This site confronts a binder with a small greasy patch surrounded by charges of both signs. Exposed leucine, isoleucine and tyrosine side chains lie on its strands, while arginines, glutamates and aspartates crowd in nearby, so covering the nonpolar surface also means accommodating groups that are costly to take out of water.

The target is a cAMP-binding protein of the catabolite gene activator family, from Cyanophyceae, and the sequence may represent one domain of it: MLLAQEYRKWHFFDSRSNLPHRINSVWKIDSGLVKGYTLLEDGSIVTLGVWSSGEIVSRIFTNIKPYELECLTEVKASLVPWKKSEENIDLLLTYIQSVHELGIIRDYKTTDMMIIKLFDWLGKKIGKKVPNGKLIDVRLTHQDIADILGITRVTVTRNLNQLERQGRIKQNSLHRFILNEEEIWHYEI

The starting binder is a nanobody (VHH) of 116 residues: QVQLVESGGGLVRTGGSLRLSCAASGSSLGGNLWKWYRQAPGLQREWIATIVSEGRAYYASSVEGRFTGSRENEETVYLYLNNLEPEDTAVYYCEVNDRWDGENYWGQGTQVTVSS

A model of the two together, with the target as the first chain:
Amino acid sequence: MLLAQEYRKWHFFDSRSNLPHRINSVWKIDSGLVKGYTLLEDGSIVTLGVWSSGEIVSRIFTNIKPYELECLTEVKASLVPWKKSEENIDLLLTYIQSVHELGIIRDYKTTDMMIIKLFDWLGKKIGKKVPNGKLIDVRLTHQDIADILGITRVTVTRNLNQLERQGRIKQNSLHRFILNEEEIWHYEI
Amino acid sequence: QVQLVESGGGLVRTGGSLRLSCAASGSSLGGNLWKWYRQAPGLQREWIATIVSEGRAYYASSVEGRFTGSRENEETVYLYLNNLEPEDTAVYYCEVNDRWDGENYWGQGTQVTVSS
Repeated sequence: MLLAQEYRKWHFFDSRSNLPHRINSVWKIDSGLVKGYTLLEDGSIVTLGVWSSGEIVSRIFTNIKPYELECLTEVKASLVPWKKSEENIDLLLTYIQSVHELGIIRDYKTTDMMIIKLFDWLGKKIGKKVPNGKLIDVRLTHQDIADILGITRVTVTRNLNQLERQGRIKQNSLHRFILNEEEIWHYEI
Repeated sequence: QVQLVESGGGLVRTGGSLRLSCAASGSSLGGNLWKWYRQAPGLQREWIATIVSEGRAYYASSVEGRFTGSRENEETVYLYLNNLEPEDTAVYYCEVNDRWDGENYWGQGTQVTVSS
């Protein structure tokens, strides 16, 4: 009865808050960006996935403990009952797909390519076209990028500075990254 | 611009209890992660607890079951130290990573001494 009323309304979460855990339901993201993470024995963060609009997230999809779902932006979401159905299976596959895509990004051989592929991926999730490329419409700190890629903050900072000098990325006045997608940034073929 | 002050340390006997607090001032810290660390003389700093914005807390295995972290409000967290033993003697620090500027902020620490 009271739970049914939760299913009929939008839920709004501030940036940097964590989604509540639910036992029999999942969060369907209408807008915003959500990061799933665990803690290692030394308290360090390991990112397990990143999800955006049209995707679902939930504590119930994993036995990993701890598991937290952090809003990297303001998030608008609805609570969806989790039952076995073809529709819920399709949504679960989108959840799994994003987990695999992050795994692929982390396997690139150089840190600068990891960052470029991360920004390209995030641009597809929460990006906007702008005159000089793709705006990644989330404020990411160097520590956020480090946590997502599984590398040190120092390494991220060094590679971001290099990428900026090369003209591959820039940061606007709102601390959001723009990925330059012009083909001439590489050598002409 | 964020300043953290730990308090509540002191001398207690084995089996005793203390409540540590960490108070922040400065920019809004809503939604931040709060962490507790300790450093005993001659040892490396040890992570002991993380408190997330909704008040859930996670602990290192060395203190789980004895220590409890809680969030009082957006600017204050507590760490309850129960069943203290001499090896818990250390300076206890809180840390917050300000998710808006990406910087780590640490307090000065509060000394906990557990006598046998």

Residues are numbered sequentially along each chain, not by an antibody scheme. Every structure and outcome here is computed, and nothing has been measured. Each trial mutates the template, meaning the best design so far, and is compared with it. Mutations are always in the binder.

## Trial 1: G102→K

G102, in CDR3, only grazes the target's T141 and R153. With lysine in its place, computed binding goes down sharply, and the starting design remains the template.

The lysine keeps only a faint contact with R153. It probably suffers from bringing a positive charge toward that arginine, and the loop may also need the backbone freedom of glycine.

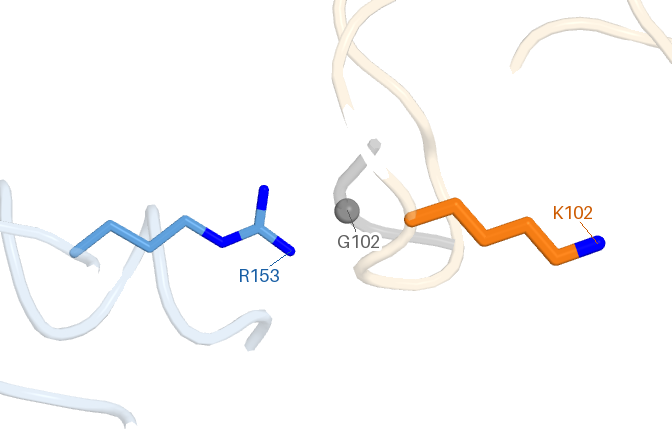
G102→K near the target's R153, with the old binder laid onto the new pose, the old residue in gray, the new side chain in orange and target residues in blue. These views use one predicted model apiece and draw its polar contacts as dashes; the text follows the consensus of the predictions, so the two can differ.

## Trial 2: E54→N

In CDR2, E54 lies against the target's N18 and hydrogen-bonds to its backbone. The asparagine variant is less likely to bind, by the model, and is dropped.

N54 merely brushes the target's N18, L19 and E68. The shorter, neutral side chain apparently cannot hold this loop as glutamate does, and a new hydrogen bond from the binder's S53 to N18 does not make up the difference.

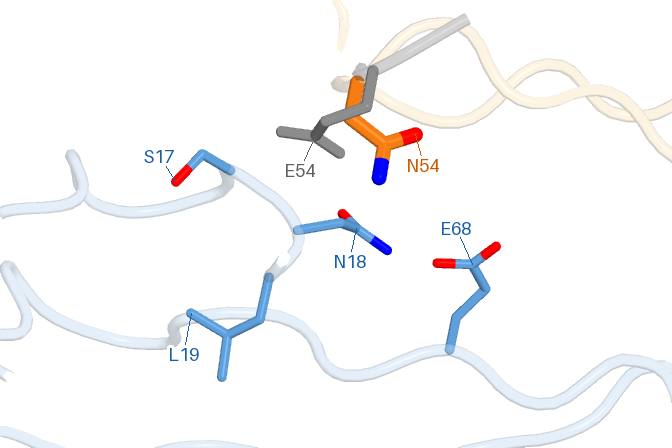
E54→N with the target's S17, N18, L19 and E68.

## Trial 3: G31→Q/D101→E

G31 in CDR1 has slight contact with the target's R16 and S17, as does D101 in CDR3 with the target's R139. The pair comes out level in the prediction, so the template is unchanged.

Q31 now rests on R16 and S17, and E101 forms a salt bridge with R139. Meanwhile the binder's S53 loses its hydrogen bond to the target's N18 backbone, and its W100 stops lying against R139. Gains and losses may cancel, though the two mutations cannot be judged separately.

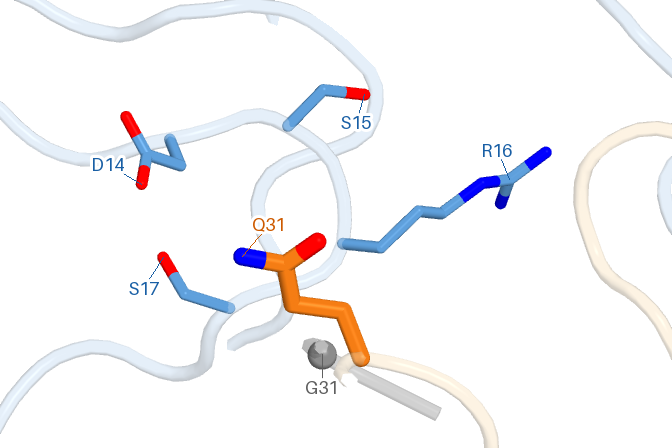
G31→Q with the target's D14, S15, R16 and S17.

## Trial 4: L33→M/W100→Q

L33 in CDR1 just reaches the target's Y37 and I45. W100 in CDR3 leans on the target's R139 and hydrogen-bonds to it through the backbone. Together the mutations are expected to enhance affinity, and both enter the template.

M33 settles onto Y37 and I45, a nonpolar surface that suits a long, flexible thioether, while Q100 nearly lets go of R139. The binder's N32 gains contact with the target's R16 and a hydrogen bond to E70, and its S53 gains one to N18. The binder's R99 moves clear of R16's positive charge, but its E103 loses a salt bridge to the target's R153. Better nonpolar contact is a plausible cause, although neither mutation is tested alone.

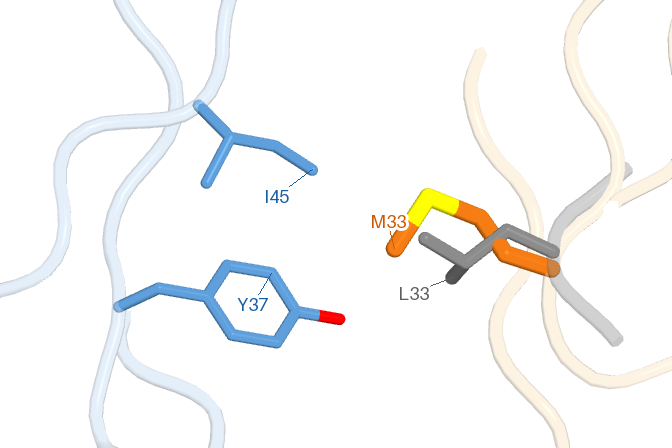
L33→M with the target's Y37 and I45.

## Trial 5: S53→P

S53, in CDR2, hydrogen-bonds to both the backbone and the side chain of the target's N18. Proline here is far inferior by the score and is not kept.

P53 only skims the target's R16 and N18. Proline has neither a hydroxyl nor a backbone NH, and its ring may distort the turn. The disturbance spreads: the binder's N32 leaves R16 and E70, and its R99 ends up near the positive charges of the target's R16 and K35.

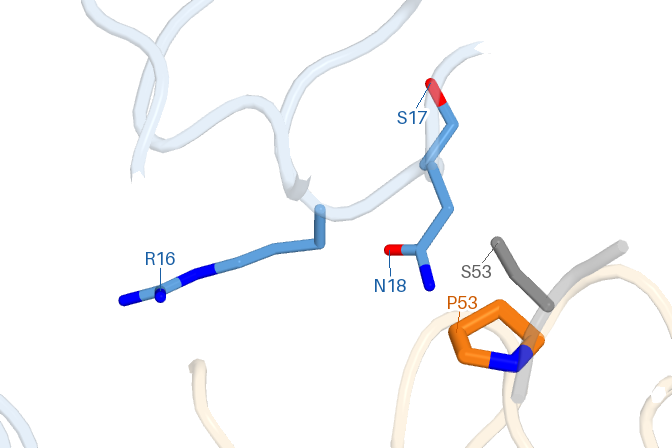
S53→P with the target's R16, S17 and N18.

## Trial 6: S53→L/D101→N

This trial replaces the same N18-bonded serine, along with D101, which lightly touches the target's R139 and T141. The variant falls far behind in the prediction, and the template stands.

L53 sits against the target's S17 without the hydrogen bonds, while N101 is as peripheral as the aspartate was. The binder's N32 again loses R16 and E70. The resemblance to the proline trial suggests that position 53 prefers a small polar residue, but a cost from D101→N cannot be excluded.

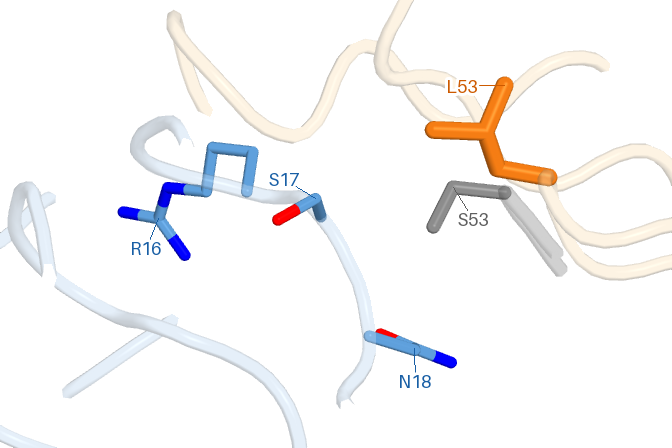
S53→L with the target's R16, S17 and N18.

## Trial 7: E103→G/N104→R

Toward the end of CDR3, E103 rests on the target's T141, and N104 is at the fringe of the target's Q143. A large drop in computed binding follows, and both mutations are discarded.

R104 makes fuller contact with Q143, but G103 has no stable partner, and the binder's N32 loses its bond to the target's E70. Removing an acid and adding a base may be unfavorable near the target's R139 and R153, and a second consecutive glycine could loosen the loop. Either mutation might be responsible.

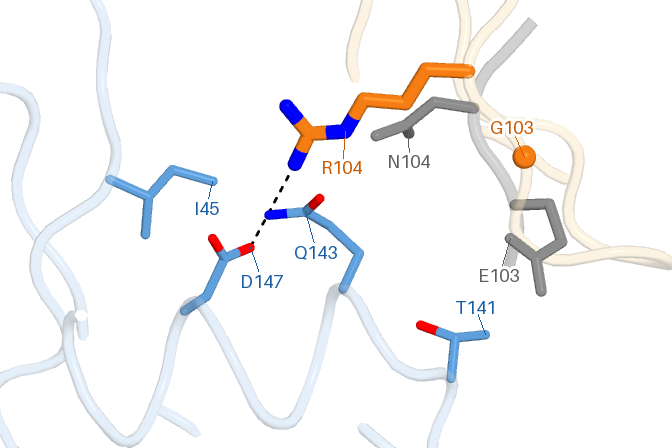
E103→G/N104→R with the target's I45, T141, Q143 and D147.

## Trial 8: T50→W

T50, at the base of CDR2, contacts the target's L39. Tryptophan is expected to reduce affinity, so threonine stays.

W50 spreads across the target's Y37, L39, P66 and E68. The binder's K35 and W47 also reach L39, and that lysine hydrogen-bonds to the target's G43 backbone. However, the binder's N32 comes away from R16 and E70. The indole may be too bulky, making local contacts at the expense of the fit elsewhere.

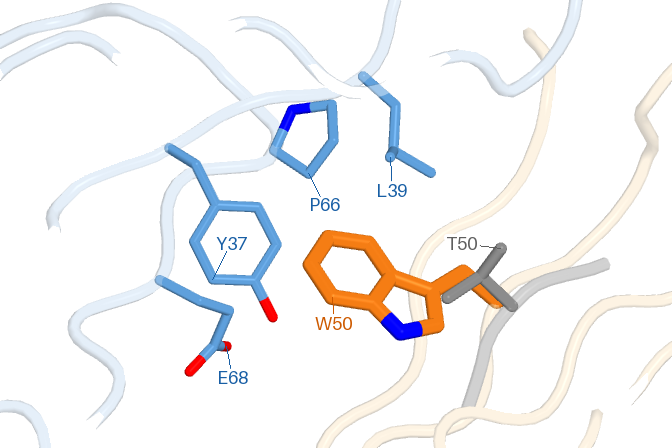
T50→W with the target's Y37, L39, P66 and E68.

## Trial 9: R56→H

R56 in CDR2 forms a salt bridge with the target's E68, lies along H21 and hydrogen-bonds to the backbone of L19. By the model, histidine makes the design less likely to bind, and it is set aside.

H56 retains only a hydrogen bond to E68, and the binder's S53 loses its bonds to the target's N18. Shorter and mostly neutral, histidine probably cannot both pair with the acid and reach the adjacent loop.

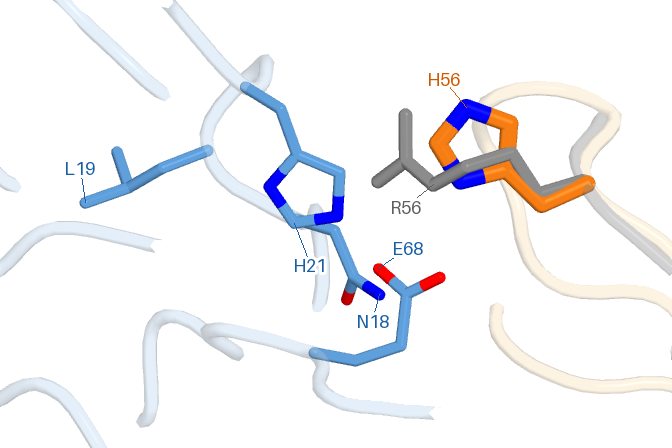
R56→H with the target's N18, L19, H21 and E68.

## Trial 10: T50→L

The threonine resting on the target's L39 now becomes leucine. This design comes out ahead in the prediction and takes over as the template.

L50 covers both L39 and the target's P66. As with tryptophan, the binder's K35 and W47 close onto L39 and the lysine bonds to the target's G43 backbone, but this time the binder's N32 keeps its contacts. Leucine seems to fill the nonpolar space without crowding it. The gain comes despite the binder's S53 losing its bonds to the target's N18, so those bonds are evidently not indispensable.

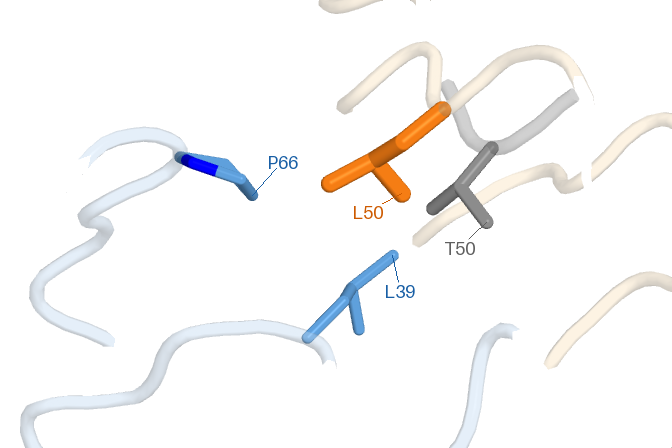
T50→L with the target's L39 and P66.

## Trial 11: L50→F

L50, lying over the target's L39 and P66, is exchanged for an aromatic residue. Computed binding holds about steady, and leucine is retained.

F50 adds contact with the target's Y37, while the binder's N32 loses its hydrogen bond to E70. Taken together, the variants suggest a size window at position 50: threonine underfills it, leucine and phenylalanine fit, and tryptophan is too large.

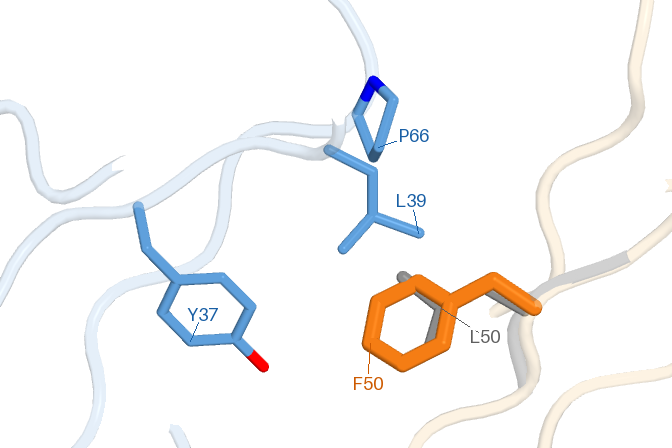
L50→F with the target's Y37, L39 and P66.

## Trial 12: L50→T/D101→R

The leucine on the target's L39 and P66 reverts to threonine, and D101, in marginal contact with the target's T141, reverses its charge. The combination is much less likely to bind, by the model, and neither change is adopted.

T50 touches L39 but not P66, and the binder's K35 loses both its contact with L39 and its bond to the target's G43. R101 finds no lasting partner. Undoing the fit seen in trial 10 is a likely cost, though this pair cannot show what the arginine contributes.

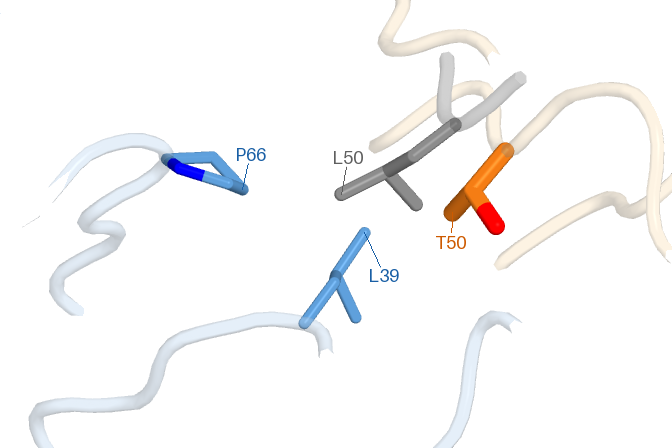
L50→T with the target's L39 and P66.

## Trial 13: D101→R

Here D101, at the edge of the target's T141, is mutated alone, with L50 left in place. The result is superior by the score, and R101 joins the template.

The contacts do not explain why, since R101 also only grazes T141. The binder's R99 gains a backbone hydrogen bond to the target's R16 but approaches like charges, and its N32 loses the bond to E70. Similar shifts brought no gain in trial 11. The comparison with trial 12 does point to L50→T as the source of that loss.

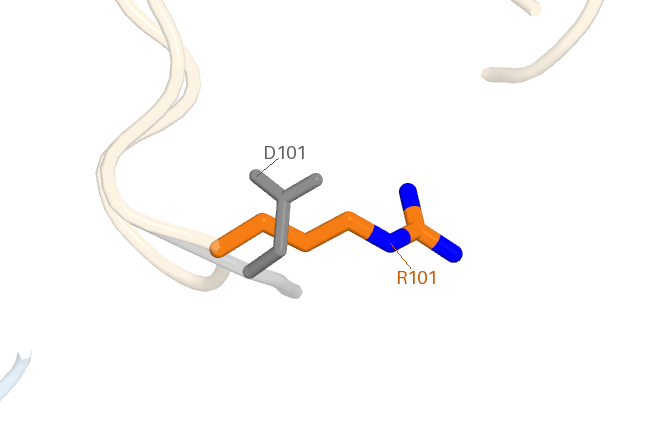
D101→R, with no target residue close enough to be drawn.

## Trial 14: Y58→R/R99→N

Y58 in CDR2 lies on the target's P66 and E68, hydrogen-bonding to E68 and the Y67 backbone. R99 in CDR3 forms salt bridges with the target's E70 and D147. It also rests on R16, bonding to it through the backbone, despite the like charges of R16 and the target's K35. Replacing both sends computed binding steeply down, and the template is kept.

The model cannot place this variant reliably, so no new contacts can be assigned. Losing two well-connected side chains at once is the probable cause, with the share of each unknown.

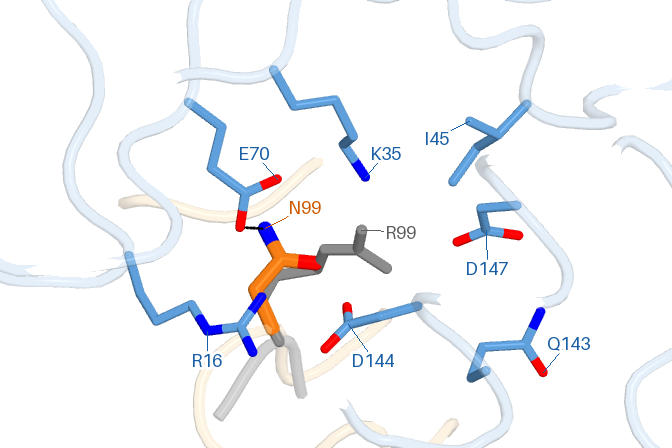
R99→N with the target's R16, K35, I45, E70, Q143, D144 and D147.

## Trial 15: N104→Y

N104 in CDR3 makes only glancing contact with the target's Q143. Tyrosine is expected to leave affinity essentially unchanged and is not carried forward.

The ring lies against Q143, with no other change in contacts. Covering a polar residue at the rim of the site apparently earns little.

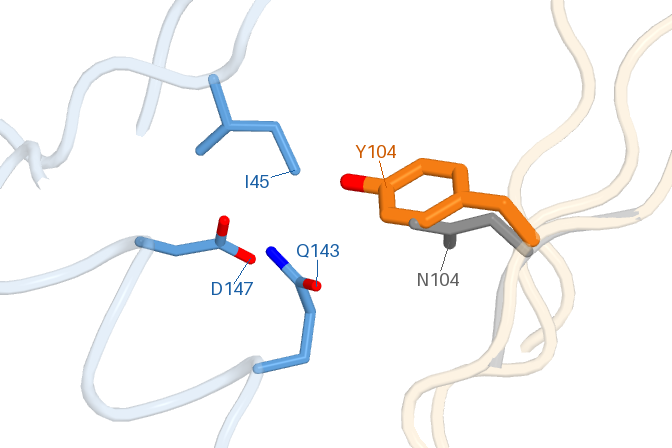
N104→Y with the target's I45, Q143 and D147.

## Trial 16: R99→H

R99, which touches the target's R16 and pairs with E70 and D147, is now changed by itself. The histidine design ranks as inferior by the score, and arginine remains.

H99 still contacts R16 and hydrogen-bonds to it, and the like-charge pairings disappear, but so do both salt bridges. Reaching the two acids seems to be worth more than avoiding the neighboring positive charges.

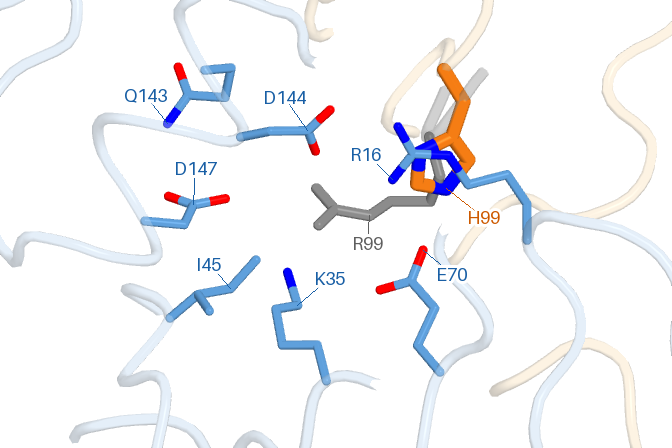
R99→H with the target's R16, K35, I45, E70, Q143, D144 and D147.

## Trial 17: K35→W/Y58→M

The binder's K35, in CDR1, lies against the target's L39 and bonds to the G43 backbone. Its Y58 covers the target's P66 and E68, with hydrogen bonds to Y67 and E68. This pair is expected to reduce affinity greatly and is left out of the template.

W35 keeps the G43 bond but trades L39 for the target's I45. M58 touches L39, P66 and E68 without hydrogen bonding. The binder's L50, V52 and R56 lose contact with P66, E68 and H21, respectively, suggesting that CDR2 is displaced. The added bulk, the missing polar bonds or both could be the cause.

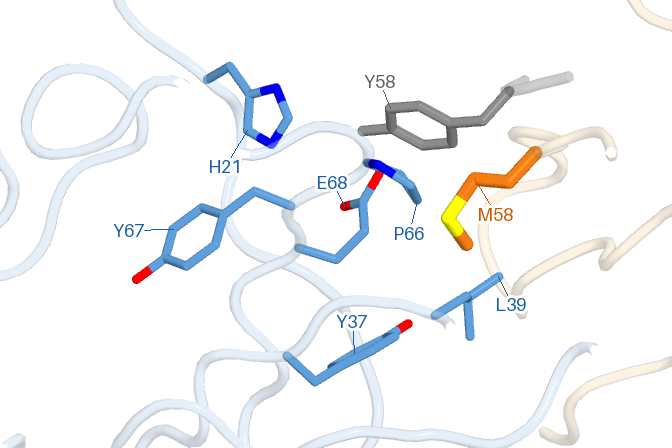
Y58→M with the target's H21, Y37, L39, P66, Y67 and E68.

## Trial 18: Y58→H

Y58 is now replaced alone, removing the phenol that spans the target's P66, Y67 and E68. The prediction puts the two designs roughly even, and tyrosine stays.

H58 preserves the contact with P66 and the hydrogen bond to E68, but not the bond to the Y67 backbone. The binder's W47 gains contact with P66 and a backbone hydrogen bond with the target's E41, while leaving D42. A smaller ring that can still bond to E68 appears to be enough.

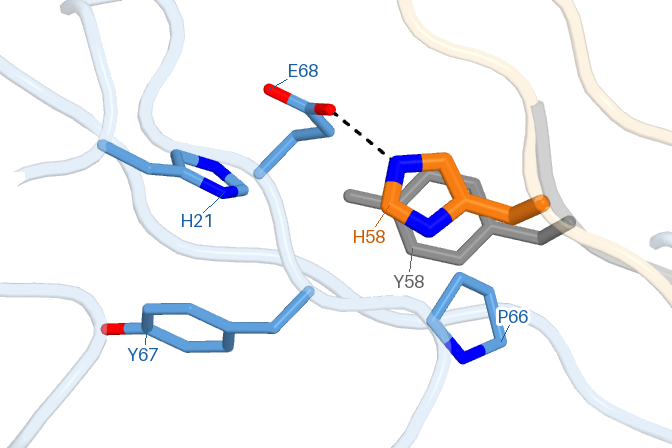
Y58→H with the target's H21, P66, Y67 and E68.

## What the target wants from a binder

The best design overall is that of trial 13, carrying L33→M/T50→L/W100→Q/D101→R. It has a confidently modelled interface and comes out far ahead of the start in the prediction.

Its sequence is: QVQLVESGGGLVRTGGSLRLSCAASGSSLGGNMWKWYRQAPGLQREWIALIVSEGRAYYASSVEGRFTGSRENEETVYLYLNNLEPEDTAVYYCEVNDRQRGENYWGQGTQVTVSS

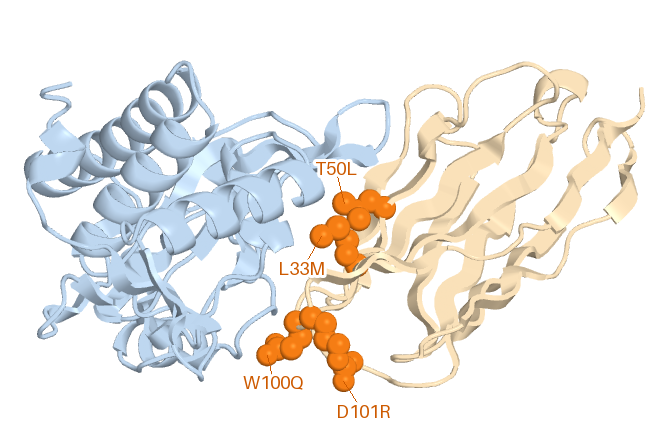
The whole final complex, with the target in pale blue, the binder in pale orange and the side chains that differ from the start as orange spheres.

The predictions favor covering the nonpolar patch with side chains of measured size. Leucine or phenylalanine at binder position 50 fits over the target's L39 and P66, flanked by the binder's K35 and W47. The binder's M33 lies on the target's Y37 and I45, though its predicted benefit is known only together with Q100.

Around the patch, they favor long charged side chains with specific partners: the binder's R56 for the target's E68, R99 for E70 and D147, and E54 for the N18 backbone. Position 58 accepts tyrosine or histidine, rings that touch P66 and bond to E68. A small serine is the best-supported choice at 53. The binder's G102 and E103 both engage the target's R153 in the final model and are best left in place. R101 is favored for reasons the contacts do not reveal.

The changes to avoid, by the model, are tryptophan at 50, proline at 53, lysine at 102, and shorter neutral replacements at 54, 56 or 99. Extra contact at the rim, as at 104, is not by itself a reason to expect tighter binding.